Scientist: What surface of the target, the CRISPR protein Csm2, does this minibinder cover?

Colleague: A mostly helical face, with a nonpolar patch bordered by polar and positively charged side chains.

Scientist: The target sequence is MEQYNKHFRNSNSRSDFKSGKNNLEWEKLKKPNKPLSEYYADKEKLLLPEQYAYEVAQKFKPISTSQLRKILSQVKIAKSEAESGRFKEAKNKLFALLPLTAYNVGRCKKSERQKMNPLYLFLKENLKPETLQTEKDIFLFDELFTSIIAYHKYLKGE

The starting binder is QDYEEFLEELDQQFDEAFEKKFEEEIEEFEELEENGEFDEEAEKEFDAFMRAFLEAMFAKLQEKYKIFQELTGGSGSFYEFLEAFVEVLEEKMQ

Predicted starting complex, target first:
């Protein structure tokens, strides 16, 4: 695990430690164009080790757990509201993550922006009117983001 | 107040309302995390802080959304408001 220390890998790494890349872009970022529950229907390709959630967690490795927990707190609030039948309110609370994260990235020092930018891009592509059409989509996003944080804690604990 | 002026003021109000408080509190929790001291009690305190912060942020956004609707003739959705605001914020991410 320590041999995966990203600062010693060559420039083929997908991490923000690569030089010469546009930091606002993430070429392998999935860009759903339909409900998340349909787009991510194959949960084995989403949630199992070395699948998409794990790949996202690797991209998020430079981000502090506290920053990711901030996002998770709102996701859990939205999930609870969706479970109570308040879909529109839950959806709007997920949408609000976009300005919150963009604001935080924009205030970071230049060196820190590269660390936070993948989080903003991930949220922007997954939290849209076309991806959040029913409560099932909110539950899917909660499951995905929770898994990302679990893998993130595993990766940072090494 | 015109549309562009409204969006610029919203960004400044986010700076004033949240910058100092957010940075100070988050820094304390990040130190606990780095020191291996982010236990269940720290997590509960962080969750309480984050819930209060997120509630205030969301209330502010809803307040400004009403102004957005006035400036756009009542046709814009909450998501469209957030998208417009995010576009201003994205200019600062360079």
């Amino acid at each position: 695990m320590e041999q995966y220390n990203k600062h010693f890998r060559n420039s083929n790494s997908r991490s923000d430690f690569k030089s010469g890349k546009n930091n606002l872009e993430w070429e392998k970022l999935k860009k759903p164009n339909k409900p998340l529950s349909e787009y991510y229907a194959d949960k084995e390709k989403l949630l199992l080790p070395e699948q998409y959630a794990y790949e996202v967690a690797q991209k998020f490795k430079p981000i502090s757990t506290s920053q990711l927990r901030k996002i998770l707190s709102q996701v859990k609030i939205a999930k609870s509201e969706a479970e109570s039948g308040r879909f529109k309110e839950a959806k709007n609370k997920l949408f609000a993550l976009l300005p919150l994260t963009a604001y935080n990235v924009g205030r970071c020092k230049k060196s820190e922006r590269q660390k936070m930018n993948p989080l903003y891009l991930f949220l922007k592509e997954n939290l849209k009117p076309e991806t959040l059409q029913t409560e099932k989509d909110i539950f899917l996003f909660d499951e995905l983001f929770t898994s990302i944080i679990a893998y993130h804690k595993y990766l940072k604990g090494e | 107040q015109d549309y562009e002026e409204f969006l610029e003021e919203l960004d400044q109000q986010f700076d004033e309302a949240f910058e100092k408080k957010f940075e100070e509190e988050i820094e304390e929790f990040e130190e606990l995390e780095e020191n291996g001291e982010f236990d269940e009690e720290a997590e509960k305190e962080f969750d309480a802080f984050m819930r209060a912060f997120l509630e205030a942020m969301f209330a502010k956004l809803q307040e400004k959304y009403k102004i957005f609707q006035e400036l756009t003739g009542g046709s814009g959705s909450f998501y469209e408001f957030l998208e417009a605001f995010v576009e201003v914020l994205e200019e600062k991410m360079q």

Colleague: All the structures and binding effects here come from computation, not measurement.

Scientist: The first variant changes the binder by Phe29Leu, Glu30Ser and Glu33Phe. Phe29 grazes the target's Ser66, while the glutamates hydrogen-bond along Ser64, Thr65 and Ser66. What happens?

Colleague: The modelled interface deteriorates. Leu29 loses contact and Ser30 bonds to target Ser66. Phe33 rests on Thr65 and Arg69 but cannot replace the glutamate's hydrogen bonds, a possible cost.

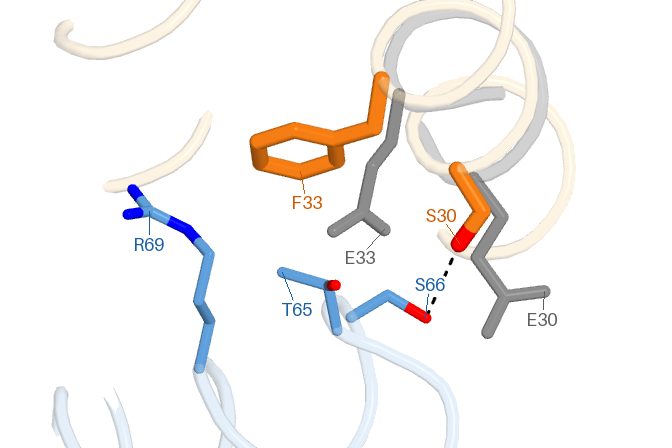
Glu33Phe and Glu30Ser near target Thr65, Ser66 and Arg69, with the old binder overlaid; old side chains are gray, new ones orange, target residues blue. Throughout, dashed lines are the polar contacts of just the one model drawn; only those that persist from model to model count as bonds in the text.

Scientist: And Phe53Tyr with Leu89Ile? Phe53 has no stable contact; Leu89 lies against target Pro99, Ala102 and Tyr103.

Colleague: The predicted effect is positive, making this the incumbent, the design that later changes build on. Ile89 keeps those partners, and Tyr53 only brushes target Lys70 and Leu100, so the contacts leave the gain unexplained.

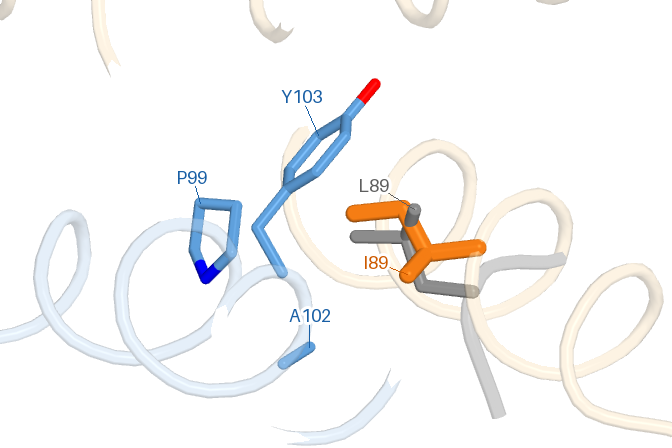
Leu89Ile beside target Pro99, Ala102 and Tyr103.

Scientist: What about Glu30Asp, Glu43Arg and Phe78Tyr? Glu30 now bonds to target Ser66, Glu43 has no steady partner, and Phe78 touches Asn92.

Colleague: That variant is less likely to bind, by the model. Asp30 and Tyr78 retain their partners, but Arg43 sits near target Arg69, where like charges may repel.

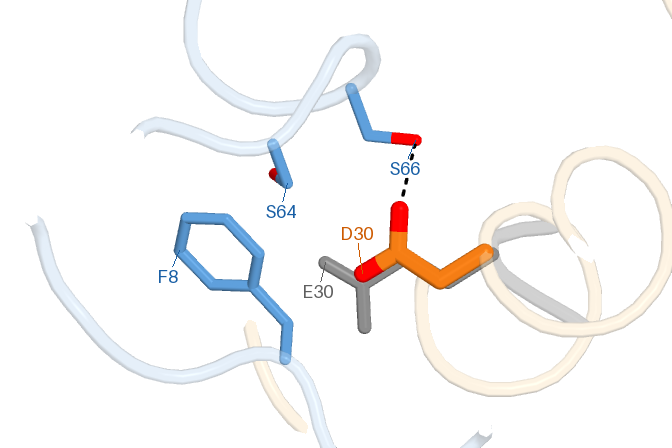
Glu30Asp with target Phe8, Ser64 and Ser66.

Scientist: Take Leu54Phe, Tyr79Arg, Ile89Leu and Met93Lys. On the target, Leu54 meets Ser73, Gln74 and Ile77; Tyr79 meets Phe95, Lys128 and Pro129; Ile89 lies by Pro99; and Met93 reaches Val105, Gly106 and Arg113.

Colleague: These are expected to reduce affinity sharply. The binder shifts, Phe54 moves toward target Lys70 and Leu100, Arg79 loses Lys128, and Lys93 hardly makes contact. Leu89 keeps its partners. Adding positive charges near target Lys128 and Arg113 may be the trouble.

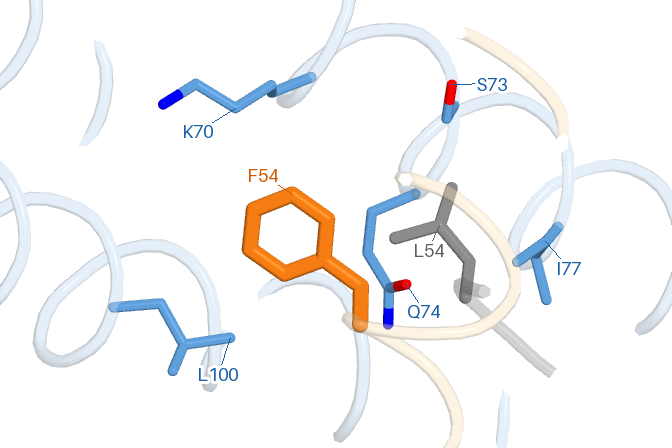
Leu54Phe among target Lys70, Ser73, Gln74, Ile77 and Leu100.

Scientist: How about Phe14Ile, Glu33Tyr, Tyr79Asp and Glu90Phe? Phe14 touches target Tyr103, Glu33 pairs with Arg69, Tyr79 covers Phe95, and Glu90 binds Tyr120 and Lys124.

Colleague: The predicted effect is strongly negative, and the binder cannot be placed reliably. Removing aromatic packing and salt bridges together could explain it, but no single change can be blamed.

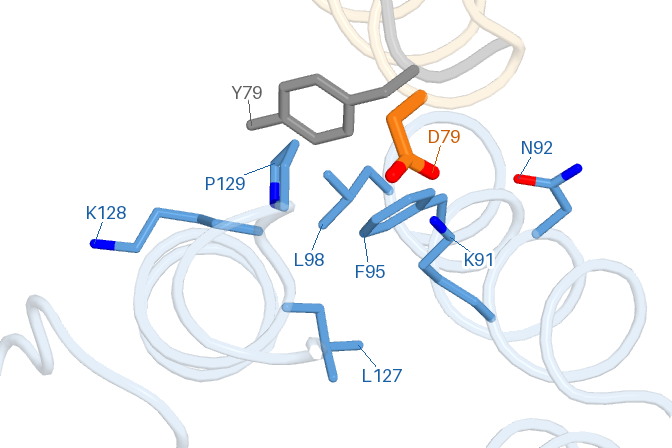
Tyr79Asp, overlaid on the earlier pose, near target Phe95, Lys128 and Pro129.

Scientist: Consider Asp15Phe, Phe38Asp and Phe58Gln. Asp15 contacts target Tyr103 and Arg107, Phe38 leans on Arg69, and Phe58 spans Asn92, Lys93 and Ala96.

Colleague: By the model, binding becomes less likely. Phe15 holds target Tyr103 without the Arg107 salt bridge, Asp38 disengages, and Gln58 keeps only Lys93. The lost rings probably supplied useful packing.

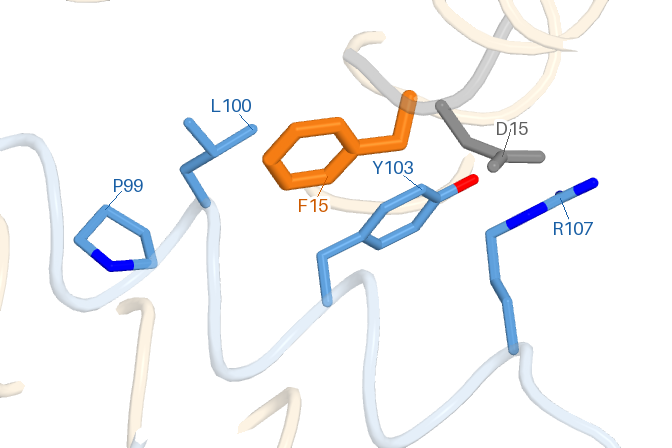
Asp15Phe near target Tyr103 and Arg107.

Scientist: And Phe22Met with Leu82His? Phe22 rests on target Lys70, Leu82 on Phe95 and Pro99.

Colleague: The modelled interface deteriorates badly. Met22 makes no lasting contact, and His82 trades target Phe95 for Leu98. A polar ring may suit that nonpolar patch poorly.

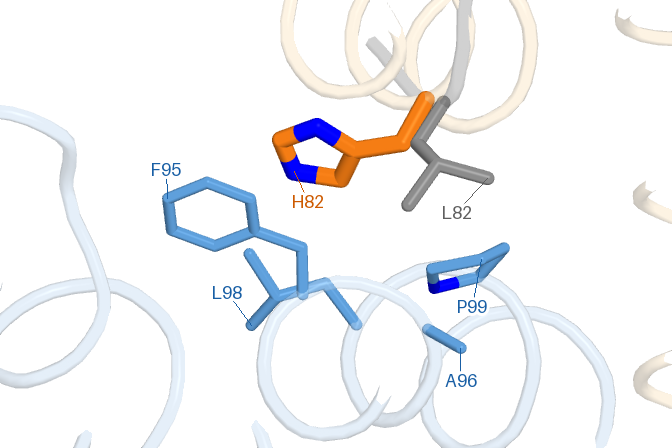
Leu82His beside target Phe95, Ala96, Leu98 and Pro99.

Scientist: What of Glu33Trp and Leu54Ile? Glu33 contacts target Thr65 and Arg69; Leu54 contacts Ser73, Gln74 and Ile77.

Colleague: The predicted effect is neutral, so the incumbent stays. Ile54 keeps the same neighbours. Trp33 lies on target Ser66 and Arg69, perhaps offsetting the lost salt bridge.

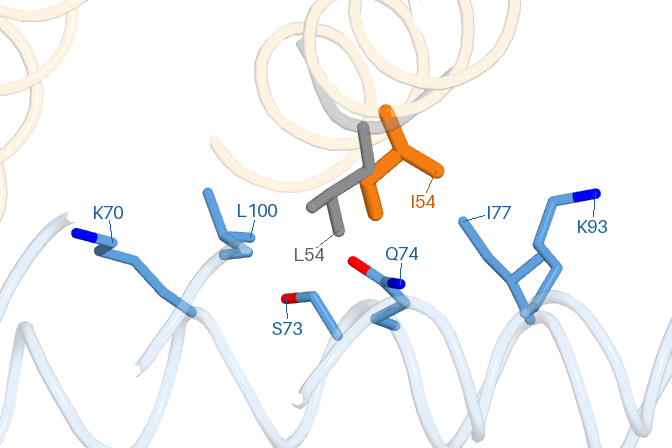
Leu54Ile near target Ser73, Gln74 and Ile77.

Scientist: Then Asp15Tyr and Met57Ile, where Asp15 pairs with target Arg107 and Met57 touches Ala96?

Colleague: Expected affinity stays about level. Tyr15 packs against target Tyr103 and Arg107 and bonds to the Tyr103 backbone, while Ile57 just skims Leu100. That salt bridge seems replaceable.

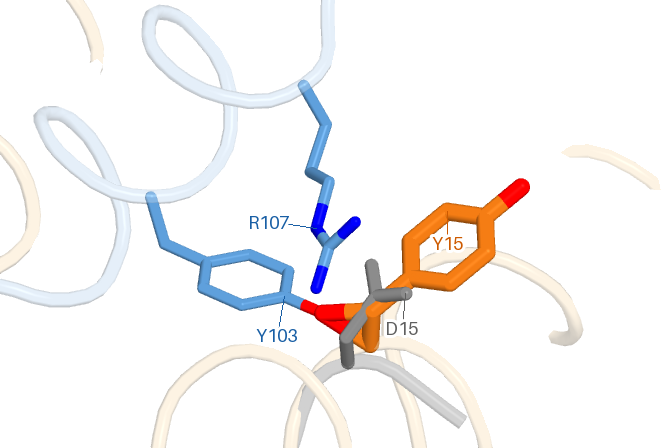
Asp15Tyr with target Tyr103 and Arg107.

Scientist: How do Met57Trp, Leu61His and Phe85Ile fare? Met57 and Leu61 touch target Ala96; Phe85 touches Pro99 and Tyr103.

Colleague: They are expected to reduce affinity. Trp57 spreads over target Ala96, Pro99 and Leu100, but His61 loses contact and Ile85 gives up Tyr103. Those losses may outweigh the larger ring's reach.

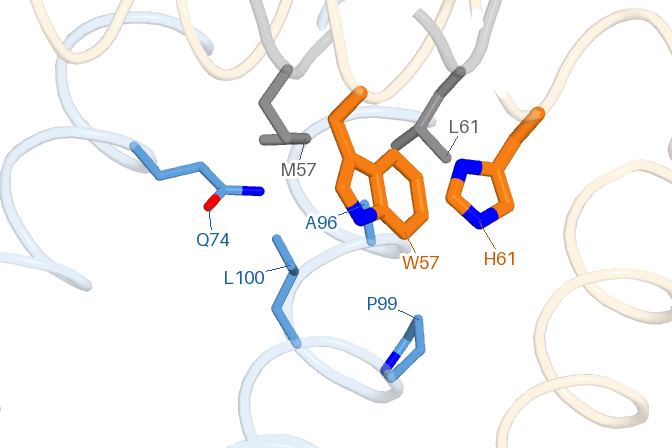
Met57Trp and Leu61His near target Gln74, Ala96, Pro99 and Leu100.

Scientist: Suppose Leu54Ile comes with Ile89Tyr. Leu54 sits by target Gln74, and Ile89 against Pro99, Ala102 and Tyr103.

Colleague: This variant is far less likely to bind, by the model. Ile54 preserves its contacts, whereas Tyr89 loses target Pro99. Since Ile54 appeared in a neutral variant, suspicion falls on the bulky tyrosine.

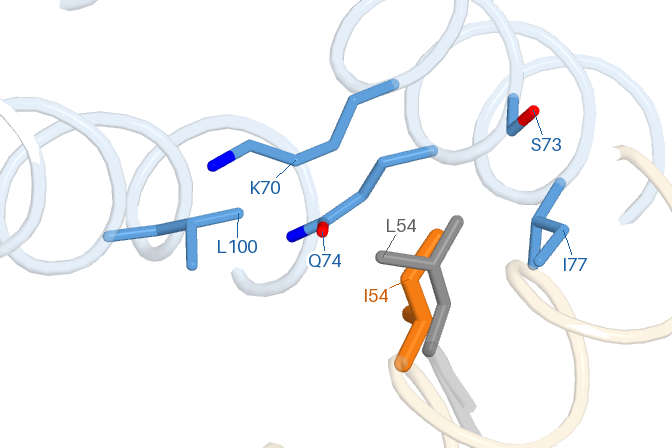
Leu54Ile with target Lys70, Ser73, Gln74, Ile77 and Leu100.

Scientist: And Gln12Asn, Glu19Ile and Leu54Trp? Gln12 grazes target Tyr103, Glu19 contacts Lys70 and Tyr103, and Leu54 touches Ser73, Gln74 and Ile77.

Colleague: The modelled interface is about as good as before. The binder repositions, with Trp54 bonding to target Ser73 and the Lys70 backbone and reaching Leu97 and Leu100. Asn12 detaches and Ile19 keeps only Tyr103, so gains and losses may cancel.

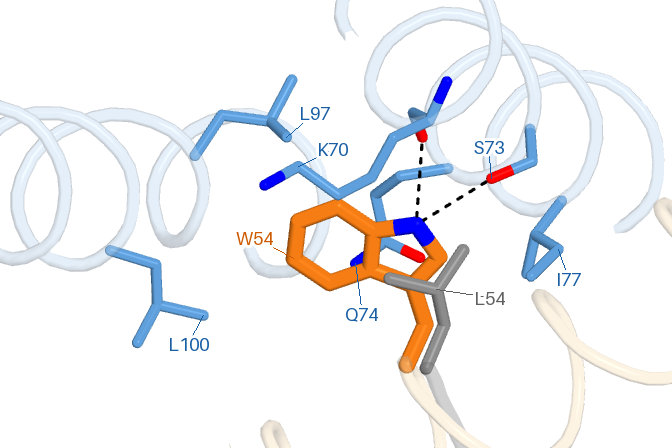
Leu54Trp among target Lys70, Ser73, Gln74, Ile77, Leu97 and Leu100.

Scientist: What follows from Leu82Met and Ile89Trp? Both old residues touch target Pro99, with Leu82 also on Phe95.

Colleague: A large negative effect is predicted. The pose moves, and Met82 keeps its partners, but Trp89 leaves target Pro99 and meets Gly106. As with tyrosine, the ring may be too big here.

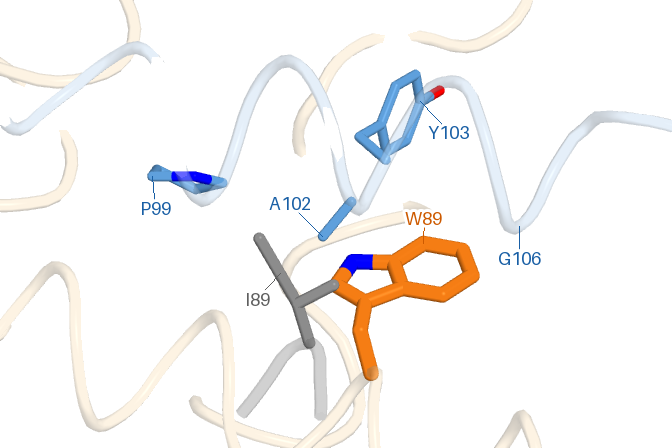
Ile89Trp near target Pro99, Ala102, Tyr103 and Gly106.

Scientist: Now Asp11Phe, Glu33Asp and Leu54Thr. Asp11 hydrogen-bonds to target Tyr103, Glu33 pairs with Arg69, and Leu54 lies along Ser73, Gln74 and Ile77.

Colleague: Together they are expected to enhance affinity, giving a new incumbent. Asp33 retains the salt bridge, though near target Glu158, and Thr54 touches Gln74, Ile77 and Lys93. Binder Phe11 and Phe18 both pack against target Tyr103, and that aromatic cluster may help.

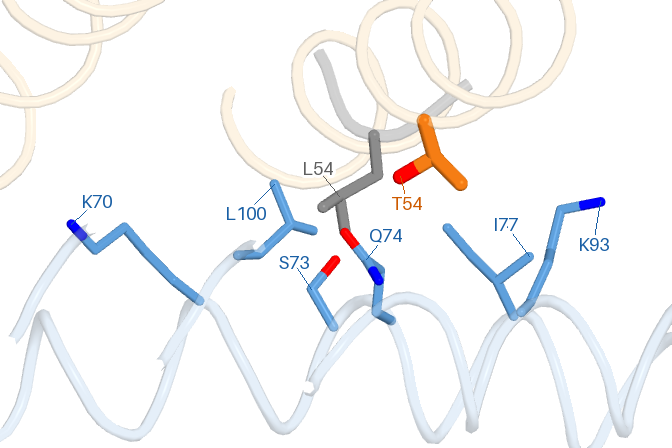
Leu54Thr near target Gln74, Ile77 and Lys93.

Scientist: What about Gln13Glu, Glu30Asp, Thr54Glu and Glu87Pro? Gln13 and Glu87 lack steady contacts, Glu30 bonds to target Ser66, and Thr54 touches Gln74, Ile77 and Lys93.

Colleague: The modelled interface improves, and these changes are kept. The binder shifts, Asp30 adds a salt bridge to target Lys70, and Glu54 packs against Gln74 and Leu100. Glu13 and Pro87 stay clear. Better charge pairing may contribute, although Asp30 also appeared in a weaker variant.

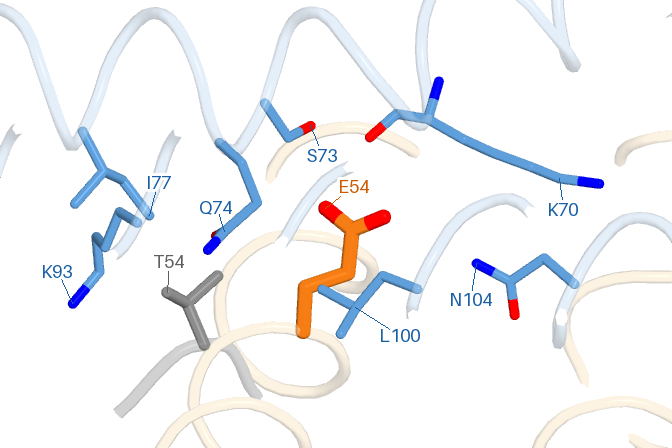
Thr54Glu near target Lys70, Gln74 and Leu100.

Scientist: Which design is best overall?

Colleague: This one, predicted to be far better than the start, with a confidently modelled interface. It carries Asp11Phe, Gln13Glu, Glu30Asp, Glu33Asp, Phe53Tyr, Leu54Glu, Glu87Pro and Leu89Ile.

Its sequence is QDYEEFLEELFQEFDEAFEKKFEEEIEEFDELDENGEFDEEAEKEFDAFMRAYEEAMFAKLQEKYKIFQELTGGSGSFYEFLEAFVPVIEEKMQ

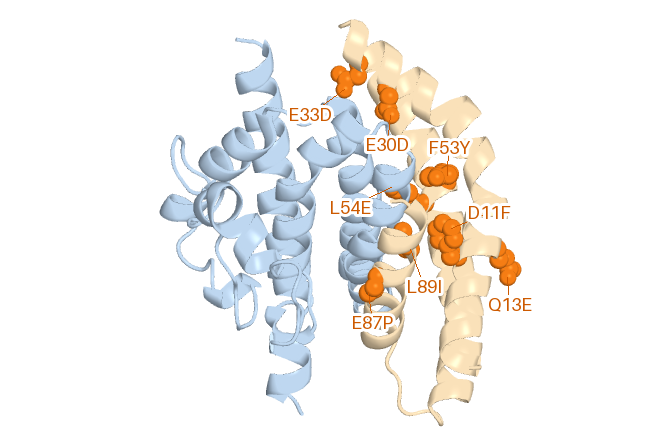
The final complex, target pale blue and binder pale orange, with changed side chains as orange spheres.

Scientist: So what does this target want from a binder?

Colleague: The predictions favor nonpolar cover from target Phe95 to Tyr103: binder Phe58, Tyr79, Leu82, Val86 and a compact Ile89, with phenylalanines at 11, 14 and 18 around the target tyrosine and Met93 beside it. They favor acidic binder residues at 30, 33, 43 and 47, facing target Ser66, Arg69 and Lys70, supported by binder Phe38 and Phe46. Binder position 54 accepts varied side chains, including polar ones. Because changes came in groups, the warnings are inferences: avoid large rings at binder position 89, polar replacements at 58, 61 and 82, and positive charges facing the target's arginines and lysines.